Side-chain edits in a minibinder against a bacterial secreted protein

The site on this bacterial secreted protein poses a mixed chemical problem. Its helices present hydrophobic side chains beside lysines and serine-rich loops, so a binder must cover nonpolar surface while accommodating charges and hydrogen-bonding groups. The starting binder has 86 residues, arranged as three helices and an acidic tail.

Target sequence: MGLGAATGLRNARRSSRMGLSETLLDANKKSKVVADCCTLVDEEVASKSGLSGLAVKAGYAAVKGIKPGFIQQVVEKLLPEFAKKLDPIWTEATSSGNPSSFFTSNRSRIADALLSITDEKAKSSSSGVVRGTYEKLRGSAKKNVEEAVPRLAQLIQKHTA

Starting binder: DFEKIIRRIRRQIRRILRLSGKNSKFARALAKFLREFARFLEELEKKSKKGDEKKLEELEEELQKAAGLFLIIAFAGEDEEEEEEE

Co-folded model of the target and the binder:
């Protein structure tokens, strides 16, 4: 029972140690997680101000208009990769007792983890323009991802609680 | 309809360059990125008419990859590297 029997080991291998990929991509949660991620992106773009903010909004409108649900499809493809990268950091965050605060305090590290995925995608792109443009803007992108980290932590905590 | 989508992208490129000025490094980079989206869509239209399913899958994957990069870049806007003032 609690001894060498298979059921006796459940306390040492509780499901509370499941990774973010397993938790966020659960068949019953995935569509809601994706919808919330899309909302986060929409709201971050909408919050941009100034002339550069208008340029971002125009560019986002162009990409979003490629087809119905295109941003959702992009998010669906990225979510597993991002979740895998964030998993060890989220484990540390939950161990601290205040995961949202931990993520926010470590926002540079969170942003680097997310950008490691897009770094790989840029490197593998067949387009030198895509690679070169991404490389030129990476530093600015990191700063802005850092600003979104508090909302990202709230989203993860909502779906992992 | 590919032609409508490509025209919308090109309209937004013109808007970006008009609003931010042609000397903005960020605006020029964003415009270049959107031109690549238009190029991918032109290729998708061409291969779709020929029924080249393998090439369509490759182009869709490149488009998805570029869009993921675009989403990260879209957060970059407000504190971009300063334009040359000379």
């Amino acid at each position: 029972m609690g001894l060498g029997a298979a059921t006796g080991l459940r306390n040492a291998r509780r499901s509370s140690r499941m990774g973010l990929s397993e938790t966020l991509l659960d068949a019953n949660k995935k569509s809601k997680v994706v919808a919330d991620c899309c909302t986060l992106v929409d709201e971050e773009v909408a919050s941009k101000s100034g002339l550069s903010g208008l340029a971002v909004k125009a560019g986002y409108a162009a990409v979003k208009g490629i087809k119905p649900g295109f941003i959702q499809q992009v998010v669906e493809k990225l979510l597993p990769e991002f979740a895998k990268k964030l998993d060890p950091i989220w484990t540390e965050a939950t161990s601290s007792g205040n995961p949202s605060s931990f993520f926010t305090s470590n926002r540079s590290r969170i942003a680097d983890a997310l950008l490691s995925i897009t770094d790989e995608k840029a490197k593998s792109s067949s387009s030198g323009v895509v690679r070169g443009t991404y490389e030129k803007l990476r530093g600015s992108a990191k700063k802005n991802v850092e600003e979104a980290v508090p909302r990202l932590a709230q989203l993860i905590q909502k779906h992992t609680a | 309809d590919f032609e409508k989508i490509i025209r919308r992208i090109r309209r937004q490129i013109r808007r970006i360059l008009r609003l931010s000025g042609k000397n903005s490094k960020f605006a020029r980079a964003l415009a270049k990125f959107l031109r690549e989206f238009a190029r991918f869509l032109e290729e998708l239209e061409k291969k779709s008419k020929k029924g080249d399913e393998k090439k369509l899958e490759e182009l869709e994957e490149e488009l998805q990859k570029a869009a993921g990069l675009f989403l990260i870049i879209a957060f970059a806007g407000e504190d971009e590297e300063e334009e040359e003032e000379e």

All structures and outcomes here are computed, and none is measured. Edits always refer to binder residues, and each mutant is compared with the parent sequence, meaning the best design up to that point.

With I9A and E78Q in place, the binder is predicted to bind much more weakly. In helix 1, A9 retains a faint contact with target A62 but no longer reaches I66. In the tail, Q78 trades hydrogen bonds to target S49 for one to N144. Binder S20 also loses its hydrogen bond to target L51, and neither edit can be blamed alone.

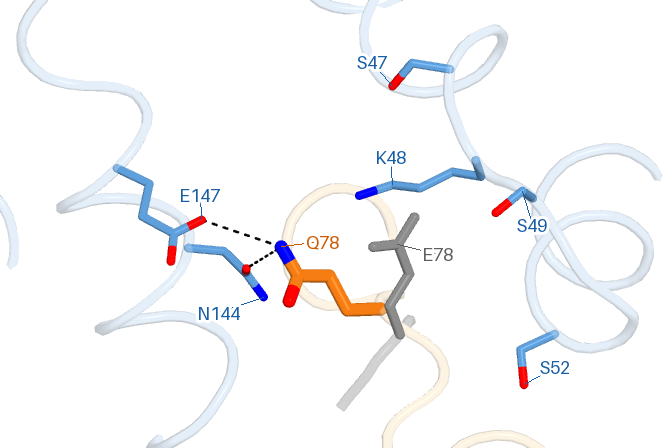
E78Q near target S49 and N144, with the old side chain gray, the new one orange and target residues blue. Each close-up shows one of several predicted models, with close polar atoms joined by dashes; the text goes by what most predictions agree on, which may be fewer bonds.

Against the parent sequence, the R15Q and L34R mutant loses heavily on predicted affinity. It has no reliably modelled placement on the target. R15 only grazes target A58, whereas L34 in helix 2 rests on target G59 and A62. Forcing a charge onto that nonpolar patch is the likelier cause.

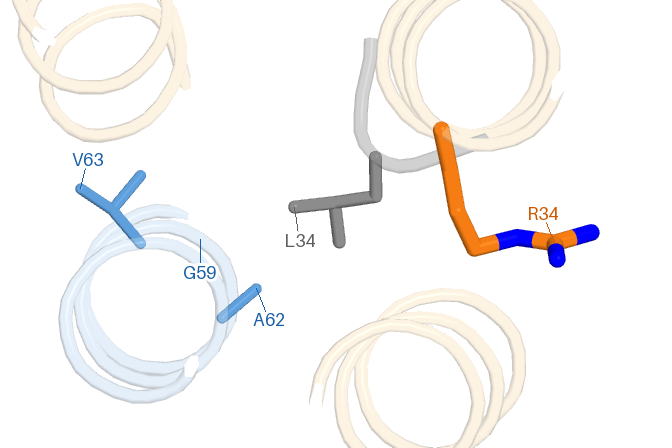
L34R with target G59, A62 and V63.

Introduced together, F37W and E78D produce a large loss in predicted binding. W37 keeps the helix 2 contacts with target V63 and I66 and adds F70, while D78 retains only the backbone hydrogen bond to target S49. Binder L41 loses target I66, suggesting that the larger ring displaces its neighbors, although the two edits are not separated.

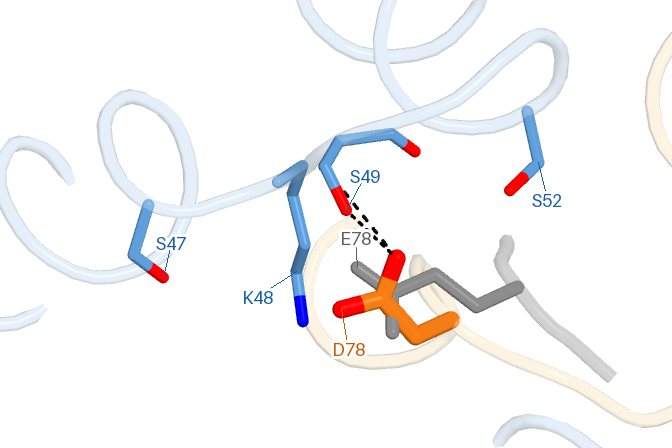
E78D with target S47, K48, S49 and S52.

With A67G and G68A, the binder is expected to bind better, and this mutant becomes the parent sequence. The pair moves a methyl group one position along helix 3. Position 67 eases away from target F70 and V74, while A68 settles against target L78 and K121, and binder F37 gains target F70. The helix may seat better with this distribution of bulk, but the credit belongs to the pair.

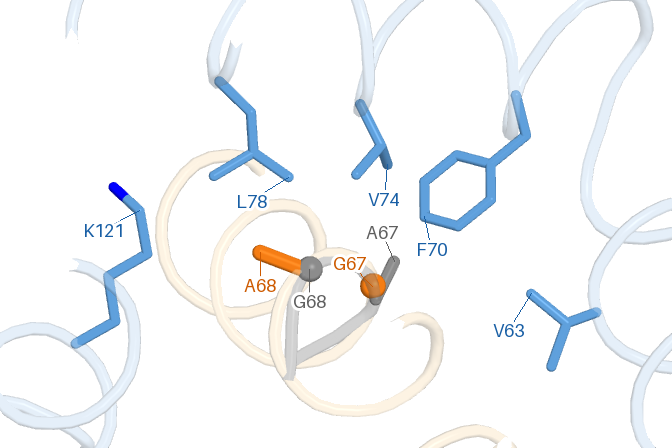
A67G and G68A with target F70, V74, L78 and K121.

The D79E and E85R mutant roughly ties with the parent sequence on predicted affinity, and the parent is kept. Position 79 shifts from brushing target residues S49 to S52 to brushing S140, and position 85 has no persistent contact with either charge. Both tail positions appear peripheral.

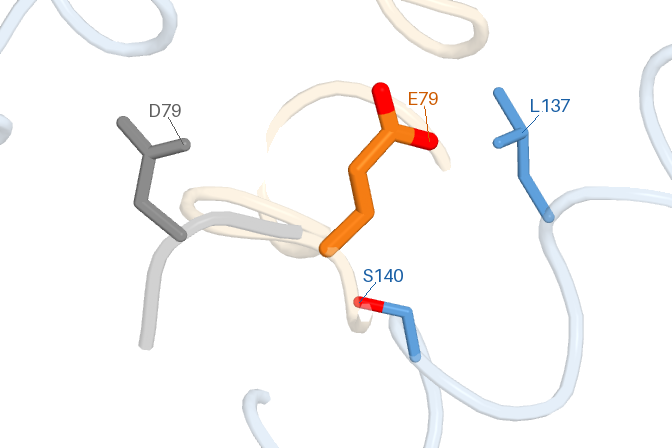
D79E near target L137 and S140, with the old binder overlaid on the new pose.

E36D with G77S produces a loss in predicted binding. In helix 2, D36 preserves the hydrogen bond to target S127 and the contacts with V129 and V130. S77 lies against target K48, where the loop glycine lightly touches S52, S140 and N144. These contacts do not explain the loss.

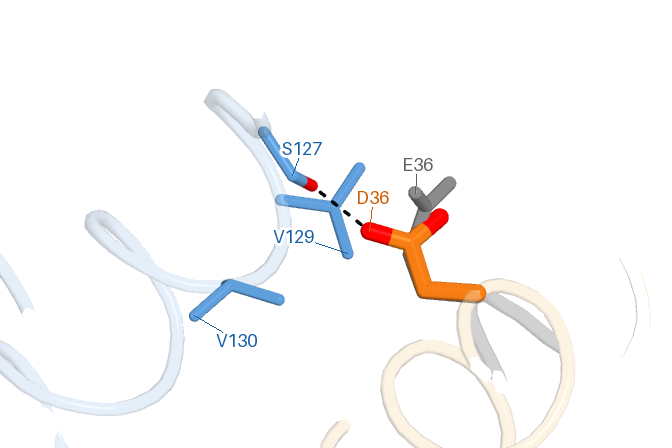
E36D with target S127, V129 and V130.

With L19I and K32A in place, modelled binding is about the same, so neither edit is retained. I19 in helix 1 sits more firmly on target L54, while A32 in helix 2 gives up most of the lysine's contact with target V129. The effects may cancel, or both may be small.

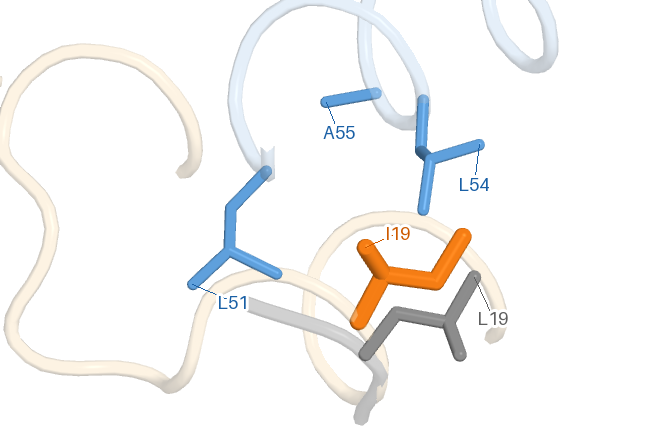
L19I with target L51, L54 and A55.

The L30G and K65E mutant falls far behind the parent sequence in predicted affinity. G30 gives up the leucine's contact with target A55, and glycine tends to destabilize a helix. In helix 3, E65 forms a salt bridge with target K121 but loses the hydrogen bonds to S124. Either edit could be costly, and the new charge pair does not rescue the mutant.

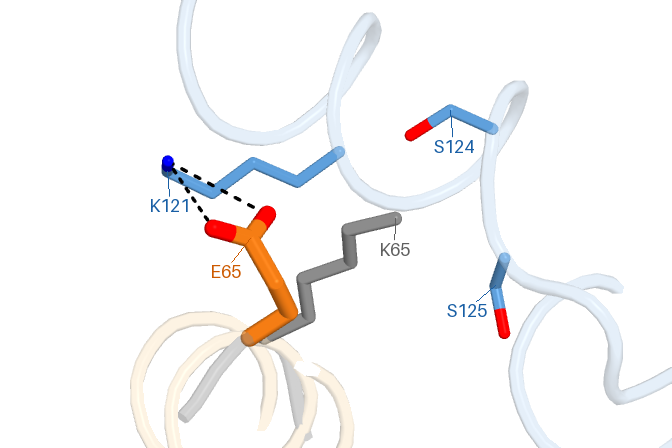
K65E with target K121, S124 and S125.

Introducing L19M and L69Y causes a large drop in computed binding. M19 rests on target L54, much as isoleucine does. L69 in helix 3 fits among target T118, K121, A122 and Y134, whereas Y69 leaves T118, extends to S125 and V130, and hydrogen-bonds to the backbone of K121 and A122. Despite these added contacts, the tyrosine is probably too long for the pocket.

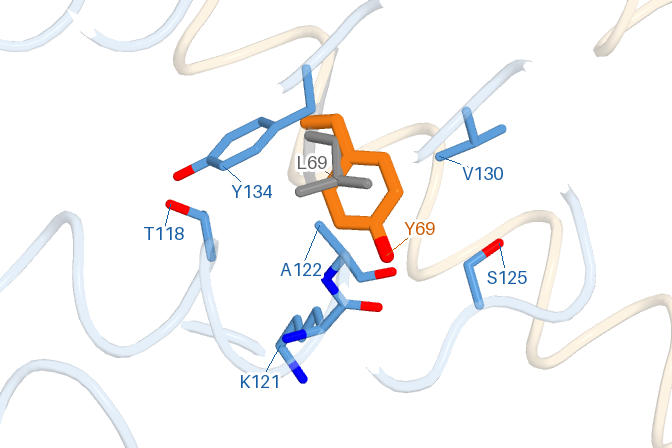
L69Y with target T118, K121, A122, S125, V130 and Y134.

Carrying R39I and E85R, the binder is expected to bind about as well as before, and the parent sequence stands. I39 in helix 2 loses the arginine's marginal contact with target S127, and R85 again has no lasting partner. Neither side chain seems to contribute much.

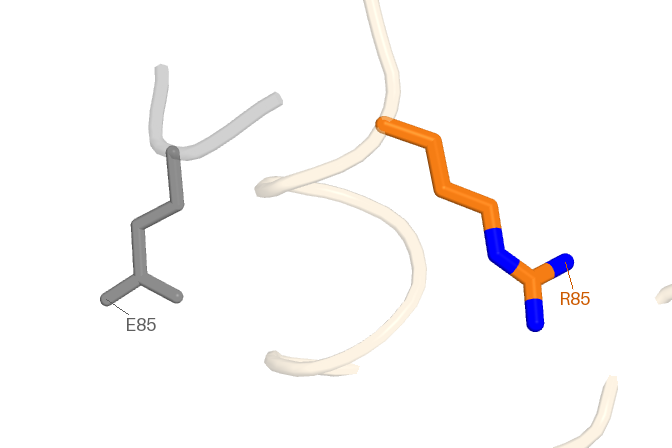
E85R, with the old binder overlaid on the new pose and no target residue close enough to draw.

Against the parent sequence, the E36M and L41N mutant loses substantially on predicted affinity. M36 keeps target V130 but loses V129 and the hydrogen bond to S127. Farther along helix 2, N41 scarcely reaches target I66, which the leucine covers. Each edit plausibly mismatches its surroundings, one removing a polar partner from a serine and the other offering an amide to a hydrophobic side chain.

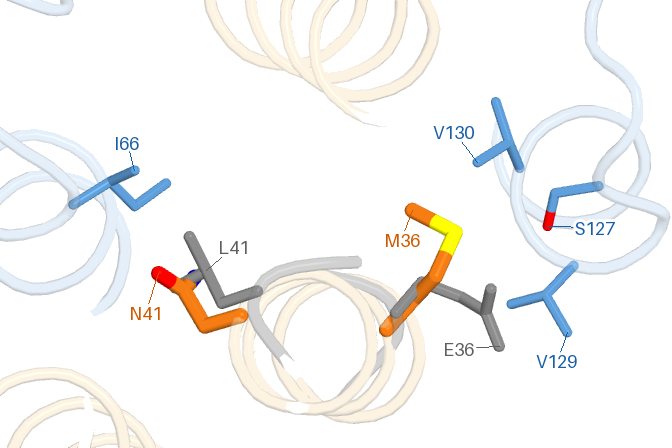
E36M and L41N with target I66, S127, V129 and V130.

I5W and L19W produce no net change in predicted binding and are not carried forward. W5 keeps the contact with target I66, adds a hydrogen bond to its backbone and reaches K67. W19 spreads over target L54 and A58. Helix 1 evidently has room for large rings here, but the extra coverage brings no clear benefit.

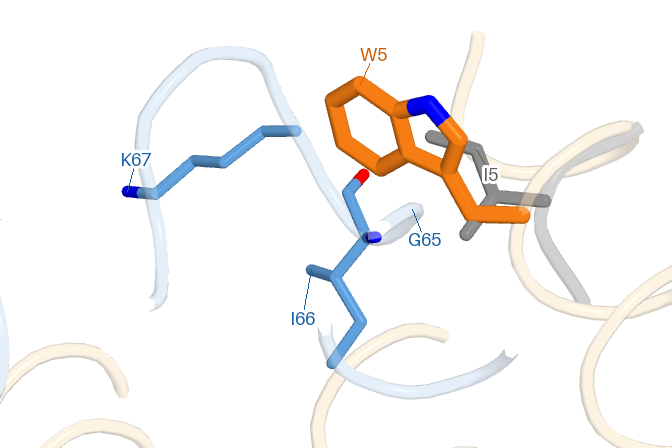
I5W with target G65, I66 and K67.

With Q64F and K65I in helix 3, predicted binding stays about level, and the parent sequence is unchanged. F64 extends the glutamine's contact with target K77 to V74, L78 and K121. I65 lies along target K121, S124 and S125 without the lysine's hydrogen bonds. Added nonpolar contact may offset the polar loss, and those bonds appear dispensable in this combination.

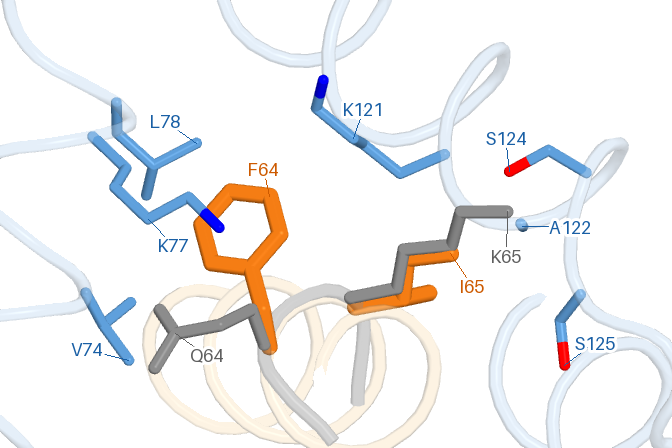
Q64F and K65I with target V74, K77, L78, K121, S124 and S125.

The G77E and E78A mutant wins on predicted affinity and becomes the parent sequence. Both loop positions touch the target only lightly beforehand. Now E77 makes a backbone hydrogen bond with target S140 and a hydrogen bond to N144, and A78 makes a backbone hydrogen bond with target S52. Binder A76 gains another with target K48. The pair seems to anchor the loop after helix 3, outweighing a lost salt bridge between binder E60 and target K67.

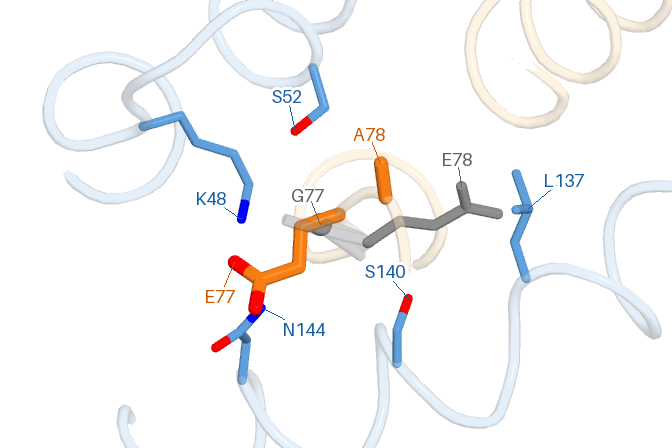
G77E and E78A with target K48, S52, S140 and N144.

Introduced into this parent sequence, L19I and F33L lower predicted binding. I19 contacts target L51 and L54, but L33 in helix 2 only skims target V130 and T133, which the phenylalanine covers. Binder I72 also loses target Y134. Since L19I is tolerated in an earlier mutant, removal of the ring is the more probable cause.

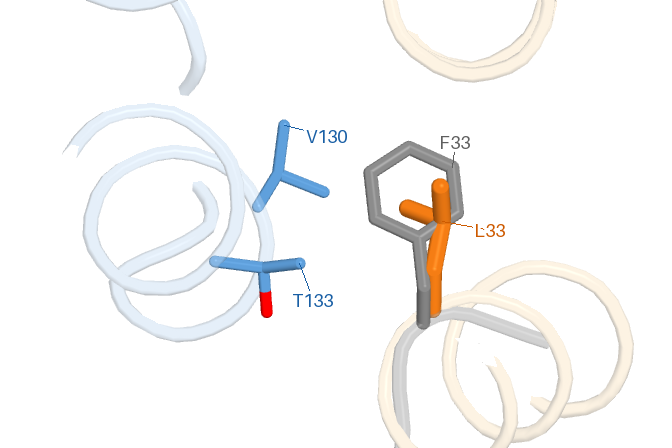
F33L with target V130 and T133.

With A29L and A74S in place, the binder is expected to bind much the same, and the edits are dropped. L29 in helix 2 makes fuller contact with target K136 and L137. S74 in helix 3, like the alanine, stays loosely near target V45, K48 and V56. Once more, added hydrophobic contact yields no evident gain.

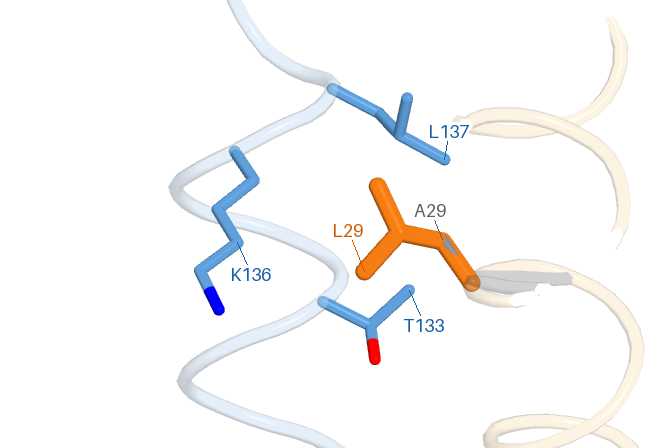
A29L with target T133, K136 and L137.

Against the parent sequence, the I16V and K65F mutant loses on predicted affinity. The shorter V16 in helix 1 keeps target A55 but loses A58. F65 replaces the hydrogen bonds to target S124 with contacts to K121 and S124, and binder L69 loses target K121. Because the K65I mutant also lacks those bonds yet holds level, the shortened side chain or the bulky ring may matter more.

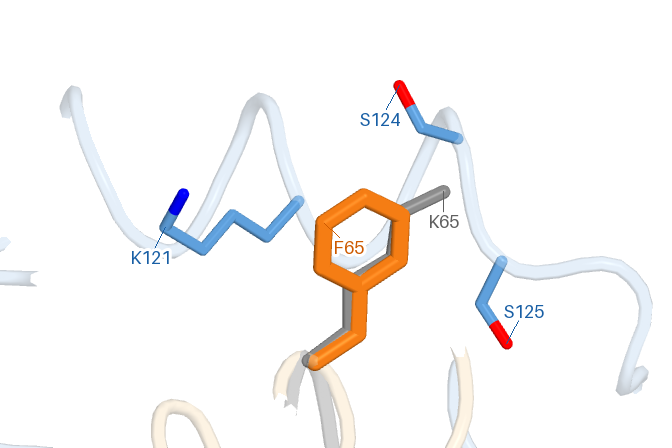
K65F with target K121, S124 and S125.

The best design overall carries A67G, G68A, G77E and E78A. Its interface is modelled with confidence, and it is predicted to bind far better than the starting binder.

Final binder: DFEKIIRRIRRQIRRILRLSGKNSKFARALAKFLREFARFLEELEKKSKKGDEKKLEELEEELQKAGALFLIIAFAEADEEEEEEE

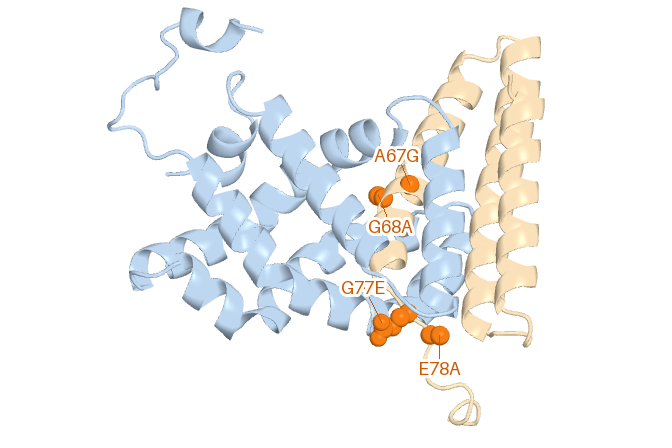
The final complex, with the target pale blue, the binder pale orange and side chains that differ from the start as orange spheres.

The predictions favor a closely fitted hydrophobic core with polar anchors at its edges, though paired edits make single-position preferences inferences. On the binder, they favor isoleucine at 16 and leucine at 30 and 34 over target A55 to G59, phenylalanine at 33 on target V130 and T133, and F37 and L41 on target I66. In helix 3, they favor G67 with A68, and leucine at 69 beside target T118 and Y134. Binder F26, F70, L71, I72, I73 and F75 also carry the interface but are untested. The favored anchors are binder E36 at target S127 and the E77 and A78 loop at target S52, S140 and N144.

The changes to avoid are charged or polar residues on the hydrophobic face, smaller side chains at 16, 30 and 33, and larger rings at 37 and 69. Extra bulk at binder positions 5, 19, 29 and 64 is tolerated without a predicted gain, as is charge reversal at 85.